Side-chain edits in a minibinder against GldH

The site considered here, on the gliding motility lipoprotein GldH from Flavobacteriales, poses a mixed chemical problem. Aromatic and aliphatic side chains lie among charged residues, strand backbone and polar loops. A binder has to cover the greasy surface while offering partners to the polar groups from which it displaces water. All structures and outcomes below come from computer prediction, and none is measured in an assay.

Target sequence: MRNHLCKVLFTICFTIIVGCNSSDFYYLEFKNVNDGWEKDESLKFNFLPKNSQSKLKVLIRNDKAYPFSNIYLISRIKFEDKLLTDTLNINFEDEGIDIFKTNSLSVKNYSFILKDNINFGQDSVSVELKHAIRPANSSTPIQSLKGIISVGLLAE

Starting binder, 91 residues: DDDDDDDDDAVLYAKIEAALEEAEDDADSEGGFFDIETSSGKKFALFIAYSKDGSVKVAVDNLSTSAPSKLYPAKKPSDELIDKIKKEMLQ

Modelled complex:
């Protein structure tokens, strides 16, 4: 009895843990920037939260010709009376970056977590993303960032 | 009126169906991107993600415009889902 019950409990826990990789997102939108992502261009996303514990992911589709190993992003997240601002340096060569399957040899698709385990409440959430990448040894930001096809925001 | 439109329509249907099948074969991933070009030269990226219960979501991103992508959920891959995506791509 005790060993059988422990085996059942382990099986249930193991199944829950092993089954975590499916996507249960309730919002996904892409913004097209393949003509150039301008320094002053804010990519704007709006959604209604559907979970009390949300995760936000940024999806980036790169042309193979994208010249950098990284991207600098500024995010602004507005919800209720709050504003969260973050500066992110995302290295596309890091082991923790997800690479999505694709039928294209020239396009690479990345995902990274912007926020995890956050309660947005019940009101609409506004997210703005801007690039902030600079050439090495330059005080001048890149005005028009080339080589990015689209940027998506996923909420689950 | 002529059969040329039917041939283009069937080819696009088959491309969408193949993308759904390939994404289903790799359903333990968070999703995949599938680039499809129509016979008129419009370019699309489909992001296809399956859930554990076999339901599917497809985000259709028109790479030829600045319009926001559209999200198509379904309880399973189906002719109805493919027809909705195809209609979006042909408009």
């Amino acid at each position: 009895m005790r060993n059988h019950l422990c085996k059942v409990l382990f099986t249930i826990c193991f199944t829950i843990i092993v089954g975590c990789n499916s996507s249960d997102f309730y919002y996904l939108e892409f913004k097209n920037v393949n003509d150039g992502w301008e320094k002053d261009e804010s990519l704007k996303f709006n959604f209604l939260p559907k979970n009390s514990q949300s995760k936000l992911k940024v999806l980036i589709r790169n042309d193979k010709a994208y010249p950098f190993s990284n991207i600098y992003l500024i995010s602004r997240i507005k919800f209720e009376d709050k504003l969260l601002t973050d500066t992110l340096n995302i290295n596309f060569e890091d082991e923790g970056i997800d690479i999505f399957k694709t039928n294209s040899l020239s396009v690479k698709n990345y995902s990274f977590i912007l926020k995890d385990n956050i309660n947005f409440g019940q009101d609409s959430v506004s997210v703005e993303l801007k690039h902030a990448i600079r050439p090495a040894n330059s005080s001048t930001p890149i005005q028009s960032l080339k080589g990015i096809i689209s940027v998506g925001l996923l909420a689950e | 009126d002529d059969d040329d439109d039917d041939d283009d329509d069937a080819v696009l249907y088959a491309k969408i169906e193949a993308a759904l099948e390939e994404a289903e074969d790799d359903a333990d991933s968070e999703g995949g991107f599938f680039d499809i070009e129509t016979s008129s030269g419009k370019k699309f990226a489909l992001f296809i993600a399956y859930s554990k219960d076999g339901s599917v979501k497809v985000a259709v991103d028109n790479l030829s415009t600045s319009a926001p992508s559209k999200l198509y959920p379904a309880k399973k891959p189906s002719d109805e889902l493919i027809d909705k995506i195809k209609k979006e791509m042909l408009q």

In the starting model, the binder's first strand runs along target K101 to N103, with binder F33 resting on target F30, L59, R61, F100 and N109. The other binder strands face target F25, L28 and F30, and a binder loop reaches target N32. Every edit is made in the binder and compared with the current lead, which is initially the starting design.

Step 1, S66->K, gives a large predicted gain. The serine, in a binder loop, has no steady contact with the target. The lysine hydrogen bonds to the backbone of target N32 and forms salt bridges with target D35 and E41. Binder S69 also gains a main-chain hydrogen bond with target F30, and binder E30 is no longer close to the like charge of target D98. A long, positive side chain appears to reach an acidic patch that serine cannot, and the edit is carried forward.

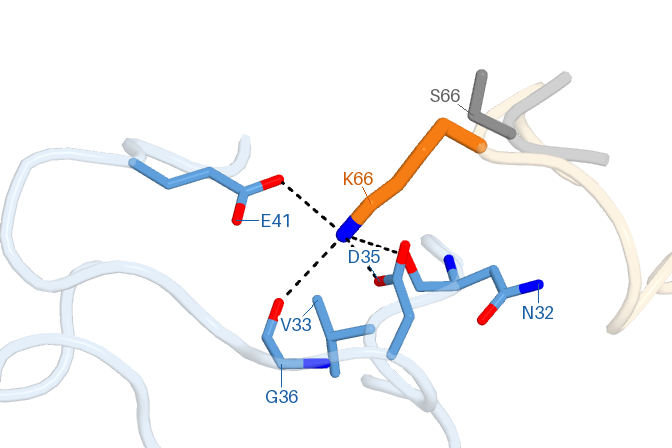
S66->K near target N32, D35 and E41, with the old side chain in gray, the new one in orange and target residues in blue. Only one of the repeated predictions is pictured each time, with dashes for its possible hydrogen bonds; the text goes by what most predictions agree on, which may be fewer bonds.

In step 2, K57->S, the design scores below the current lead. Both residues, on the binder's third strand, pack against target F25. Binder F47 gains contact with target L59, but the salt bridge from binder K66 to target E41 is lost. The longer lysine may cover the aromatic ring better, although the local contacts alone do not explain the decline. K57 stays.

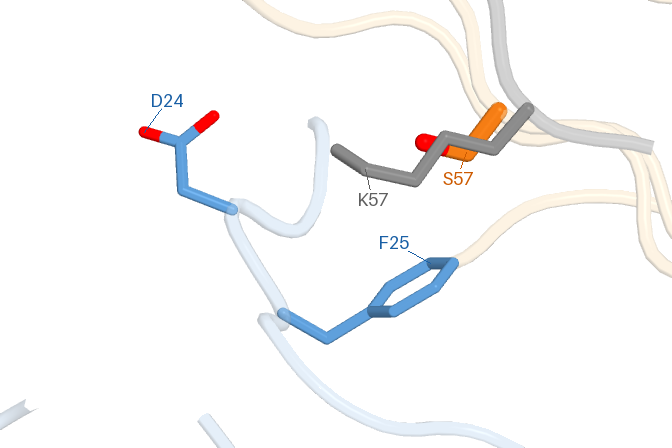
K57->S beside target D24 and F25.

Step 3 is D35->K, and predicted binding is sharply reduced. The aspartate, on the binder's first strand, forms a salt bridge with target R61, and a hydrogen bond involving backbone links it to target N103. With lysine, the model cannot place the binder reliably, so no new contacts can be described. Losing the ion pair is a likely cause, perhaps compounded by a positive charge facing arginine. The edit is discarded.

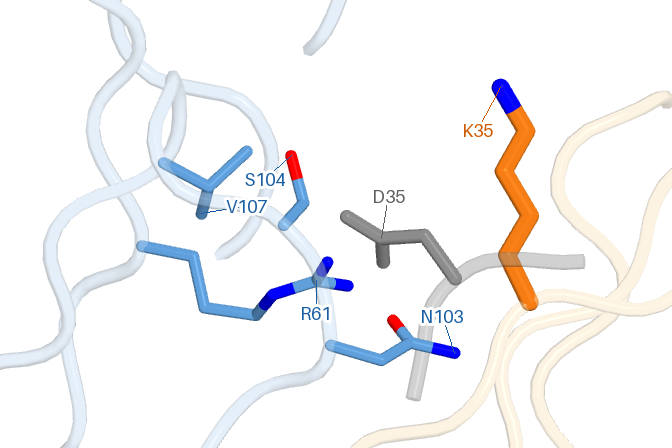
D35->K with target R61, N103, S104 and V107.

With S69->Y in step 4, the modelled interaction gets much weaker. This binder loop serine lies against target F30 and hydrogen bonds to its backbone, including a main-chain pairing. Tyrosine instead bonds to the backbone of target L28 and packs on target L28 and E29. Hydrogen bonds from binder F33 to target N103 and from binder N62 to target N32 disappear, as does the packing of binder A59 on target F30. The ring seems too bulky for the close approach that serine allows, and S69 is retained.

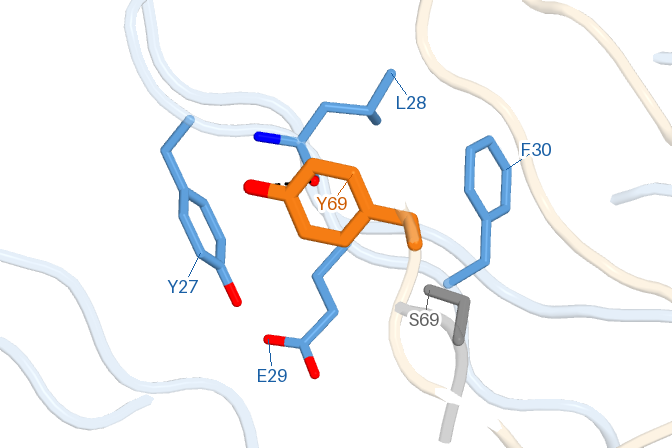
S69->Y alongside target Y27, L28, E29 and F30.

Step 5, F47->I, brings a large predicted loss. From the binder's second strand, the phenylalanine contacts a hydrophobic cluster of target F25, L28, F30 and F100. The isoleucine variant has no dependable docked structure. Isoleucine is also hydrophobic, but it is shorter and branched near the backbone, which suggests that the reach and flat shape of the ring matter. The current lead keeps F47.

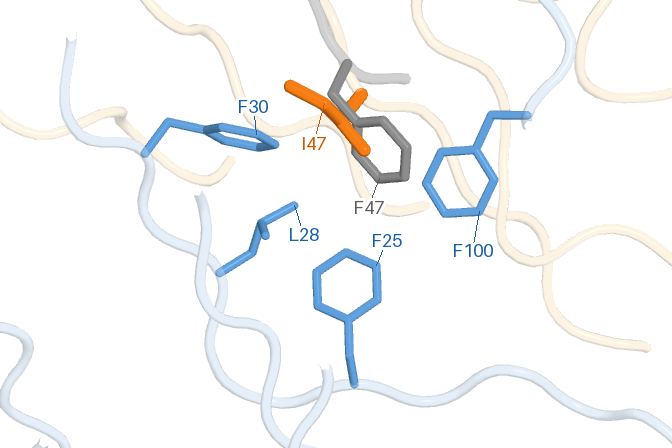
F47->I among target F25, L28, F30 and F100.

After step 6, K52->R, predicted binding is essentially unchanged. In the current lead this binder loop lysine rests on target G19, while arginine only grazes target N21. Neither makes a salt bridge, so the exchange of one long cation for another plausibly has little at stake. It is not adopted.

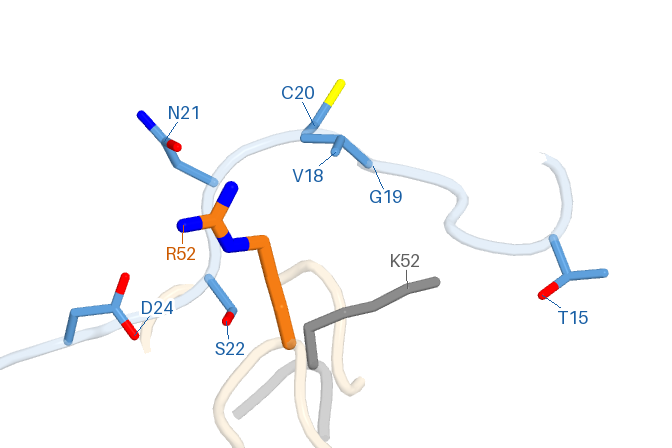
K52->R near target G19, C20, N21 and S22.

The design from step 7, G32->Q, is predicted to bind better. Glycine, on the binder's first strand, makes only glancing contact with target F100 and K101. Glutamine packs against target K101, and the neighboring binder F33 gains contact with target L59. The new side chain probably adds contact surface, and replacing a flexible glycine may also steady the strand. The predicted gain comes even though binder E30 again approaches the like charge of target D98. This design becomes the current lead.

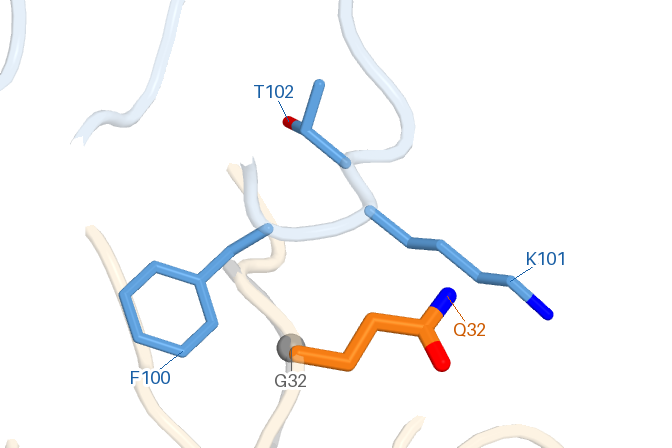
G32->Q next to target F100, K101 and T102.

Step 8, D35->A, scores far below the current lead. Alanine cannot make the salt bridge from binder D35 to target R61, and the model again settles on no trustworthy arrangement. Since a small neutral residue shares the outcome of lysine, charge repulsion cannot be the whole explanation. The common factor appears to be loss of the carboxylate, and D35 is kept.

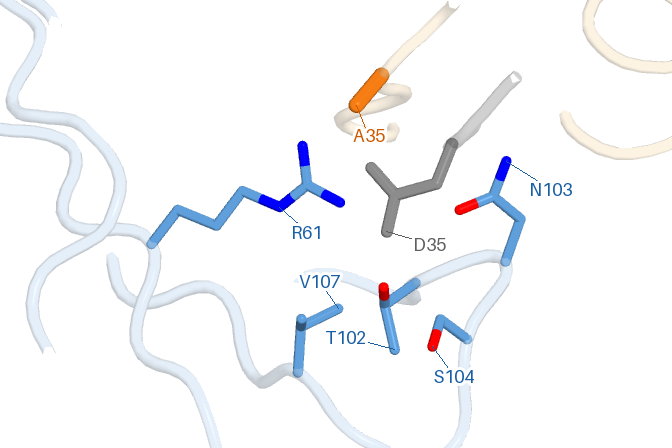
D35->A with target R61, T102, N103 and V107.

In step 9, F47->Y, predicted binding is reduced. Tyrosine touches the same target residues as phenylalanine does in the current lead: F25, L28, F30, L59 and F100. The contacts therefore do not account for the difference. One possibility is the cost of burying a hydroxyl group among nonpolar side chains without a hydrogen-bond partner. The edit is dropped.

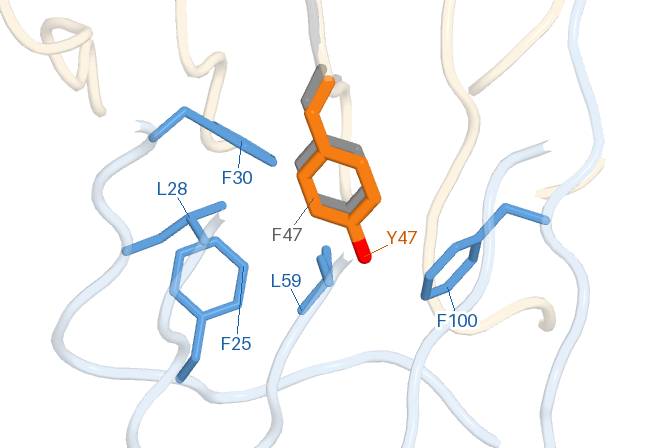
F47->Y among target F25, L28, F30, L59 and F100.

Step 10, F34->M, scores about level with the current lead. Either residue, on the binder's first strand, packs against target N103. This contact seems not to need an aromatic ring, since a flexible nonpolar chain serves similarly. F34 remains in place.

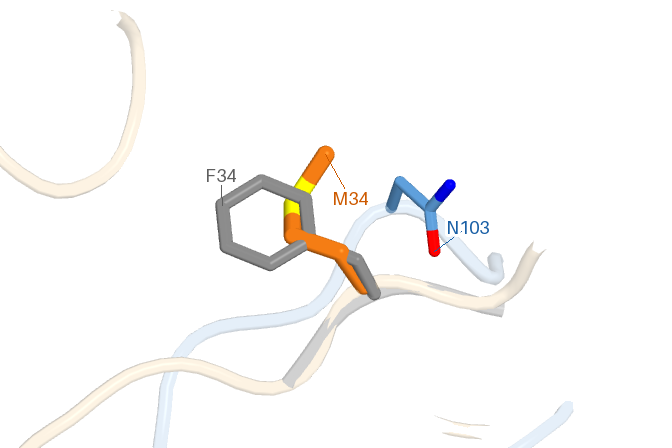
F34->M beside target N103.

With F47->W in step 11, the design is predicted to bind much worse. Tryptophan keeps contact with target L28, F30 and F100 but loses target F25 and L59, and binder A49 also parts from target F25. The larger ring system probably disturbs the surrounding packing. Together, the isoleucine, tyrosine and tryptophan results suggest that the cluster is selective for both shape and polarity, and phenylalanine is retained.

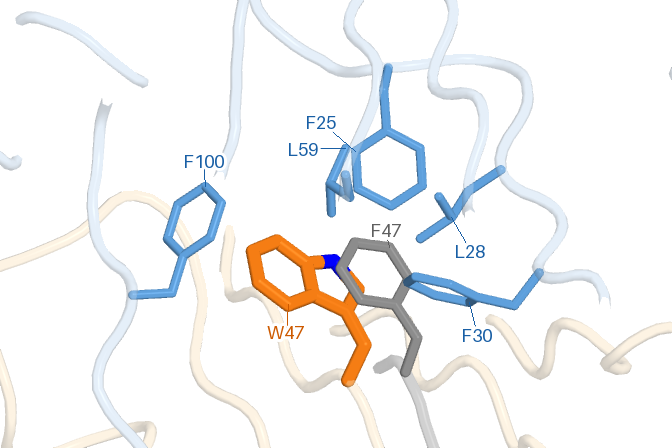
F47->W with target F25, L28, F30, L59 and F100.

Step 12, L71->D, produces a large predicted loss. Leucine, on the binder's fourth strand, packs on target F25, whereas aspartate gives up that contact and only brushes target L28. New packing between binder E30 and target F100 does not make up the difference. A short, charged side chain is likely a poor cover for this hydrophobic surface, and the edit is rejected.

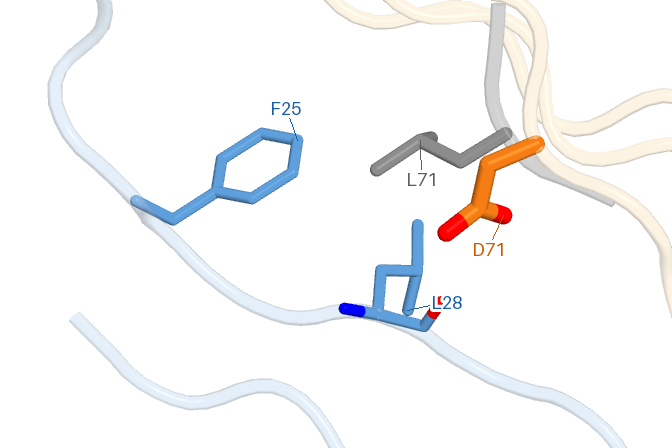
L71->D near target F25 and L28.

For step 13, G31->K, the modelled interaction gets weaker. This binder loop glycine scarcely meets target F100. Lysine packs on that ring but brings its positive charge close to target K57. The salt bridge from binder E30 to target K57 is lost, as is the contact of binder F33 with target L59. These costs appear to outweigh both the added packing and the separation of binder E30 from target D98. G31 stays.

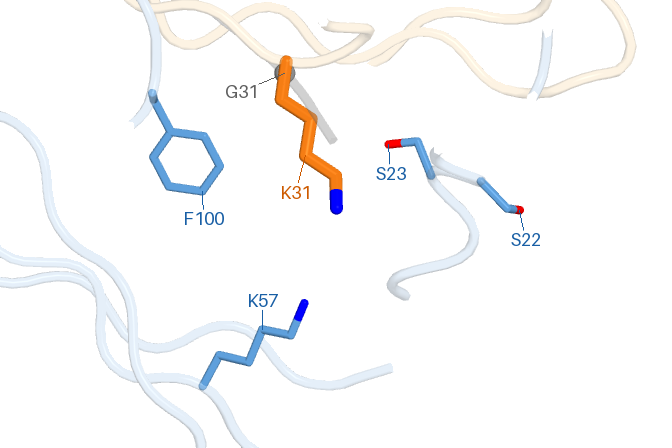
G31->K with target S22, S23, K57 and F100.

In step 14, S51->Q, predicted binding is improved. Serine, on the binder's second strand, hydrogen bonds to the backbone of target S23. Glutamine packs against that residue and bonds to the backbone of target F25 instead, while binder K52 gains a main-chain hydrogen bond with target S23. Binder D61 loses its packing on target F30 and its hydrogen bond to target S150. On balance, the longer polar side chain seems to engage this stretch of the target more fully, and it joins K66 and Q32 in the current lead.

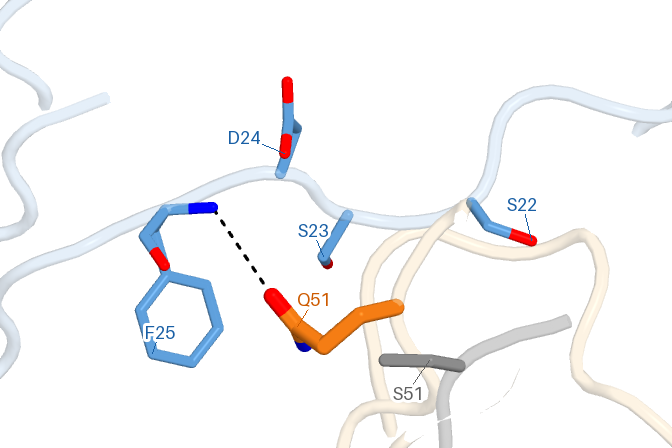
S51->Q along target S22, S23, D24 and F25.

Step 15, D25->A, leaves predicted binding about the same. The position lies in the binder's first helix, and neither residue has a persistent contact with the target. Unlike binder D35, this aspartate has no target partner to lose, which probably explains the indifference. The edit is not carried forward.

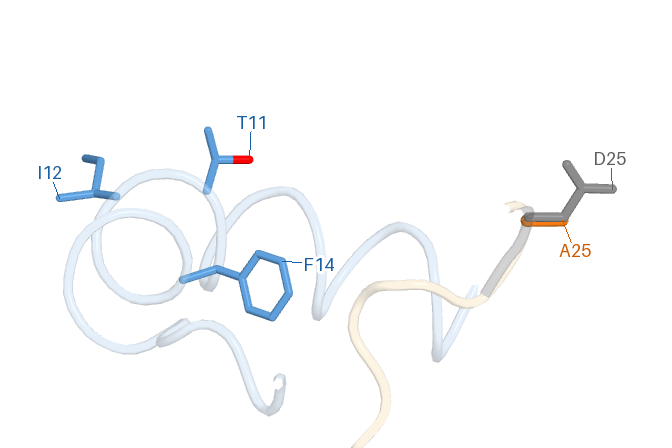
D25->A with target T11, I12 and F14.

Step 16 repeats G31->K, now in the presence of Q51, and the design scores far below the current lead. The binder shifts on the target, and the lysine only skims target K101, in place of glycine's faint contact with target F100. Binder E30 leaves target K57 for target K101, where it packs and forms a salt bridge and a main-chain hydrogen bond. Binder D26 loses its own packing and salt bridge with target K101. Both tests of this edit break the pairing of binder E30 with target K57, suggesting that lysine here upsets the local arrangement of charges. Glycine is kept.

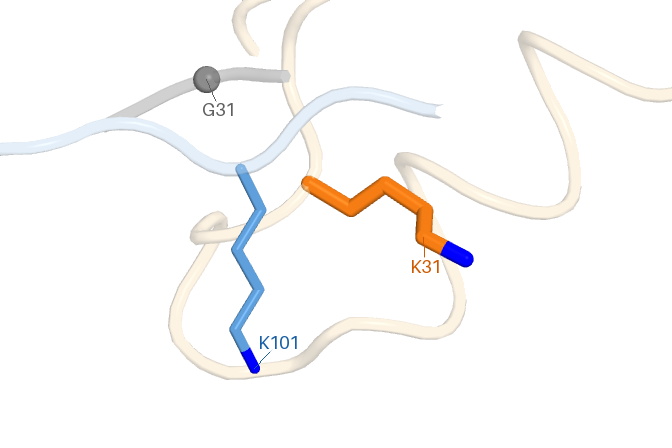
G31->K near target K101, with the previous binder superimposed on the new pose.

The best design overall is the one from step 14, which carries G32->Q/S51->Q/S66->K. It scores far above the starting design, and its interface is predicted with confidence.

Final binder sequence: DDDDDDDDDAVLYAKIEAALEEAEDDADSEGQFFDIETSSGKKFALFIAYQKDGSVKVAVDNLSTKAPSKLYPAKKPSDELIDKIKKEMLQ

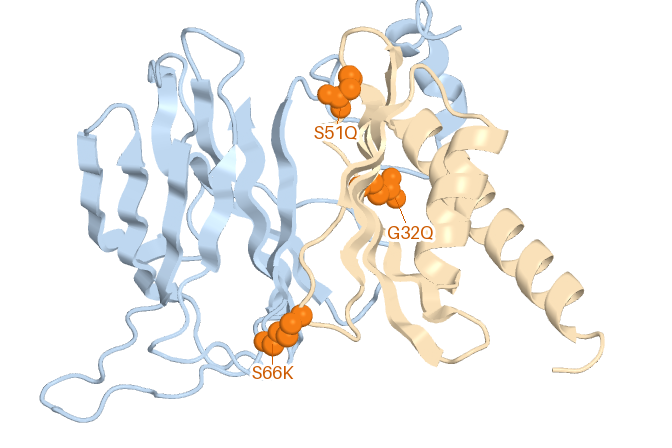
The whole final complex, with the target in pale blue, the binder in pale orange and side chains that differ from the start as orange spheres.

For this target, the predictions favor a closely fitted hydrophobic center. Phenylalanine is preferred at binder position 47, against target L28, F30, L59 and F100, with leucine at 71 and lysine at 57 covering target F25. Binder F33 also contacts this center and pairs with the target backbone, although no edit tests it. Around the center, the predictions favor an acid at binder 35 for target R61, a lysine at 66 for the acidic patch around target E41, and a small serine at 69 for the backbone of target F30. Glutamines at binder 32 and 51 add contact with target K101 and with target S23 and F25, respectively.

Binder positions 25, 34 and 52 tolerate the single substitution tried at each. The changes to avoid, according to the predictions, are removing the carboxylate at binder 35, altering the shape or polarity of the ring at 47, putting a bulky ring at 69 or an acid at 71, shortening 57 to serine, and placing a lysine at 31 near the target's own lysines.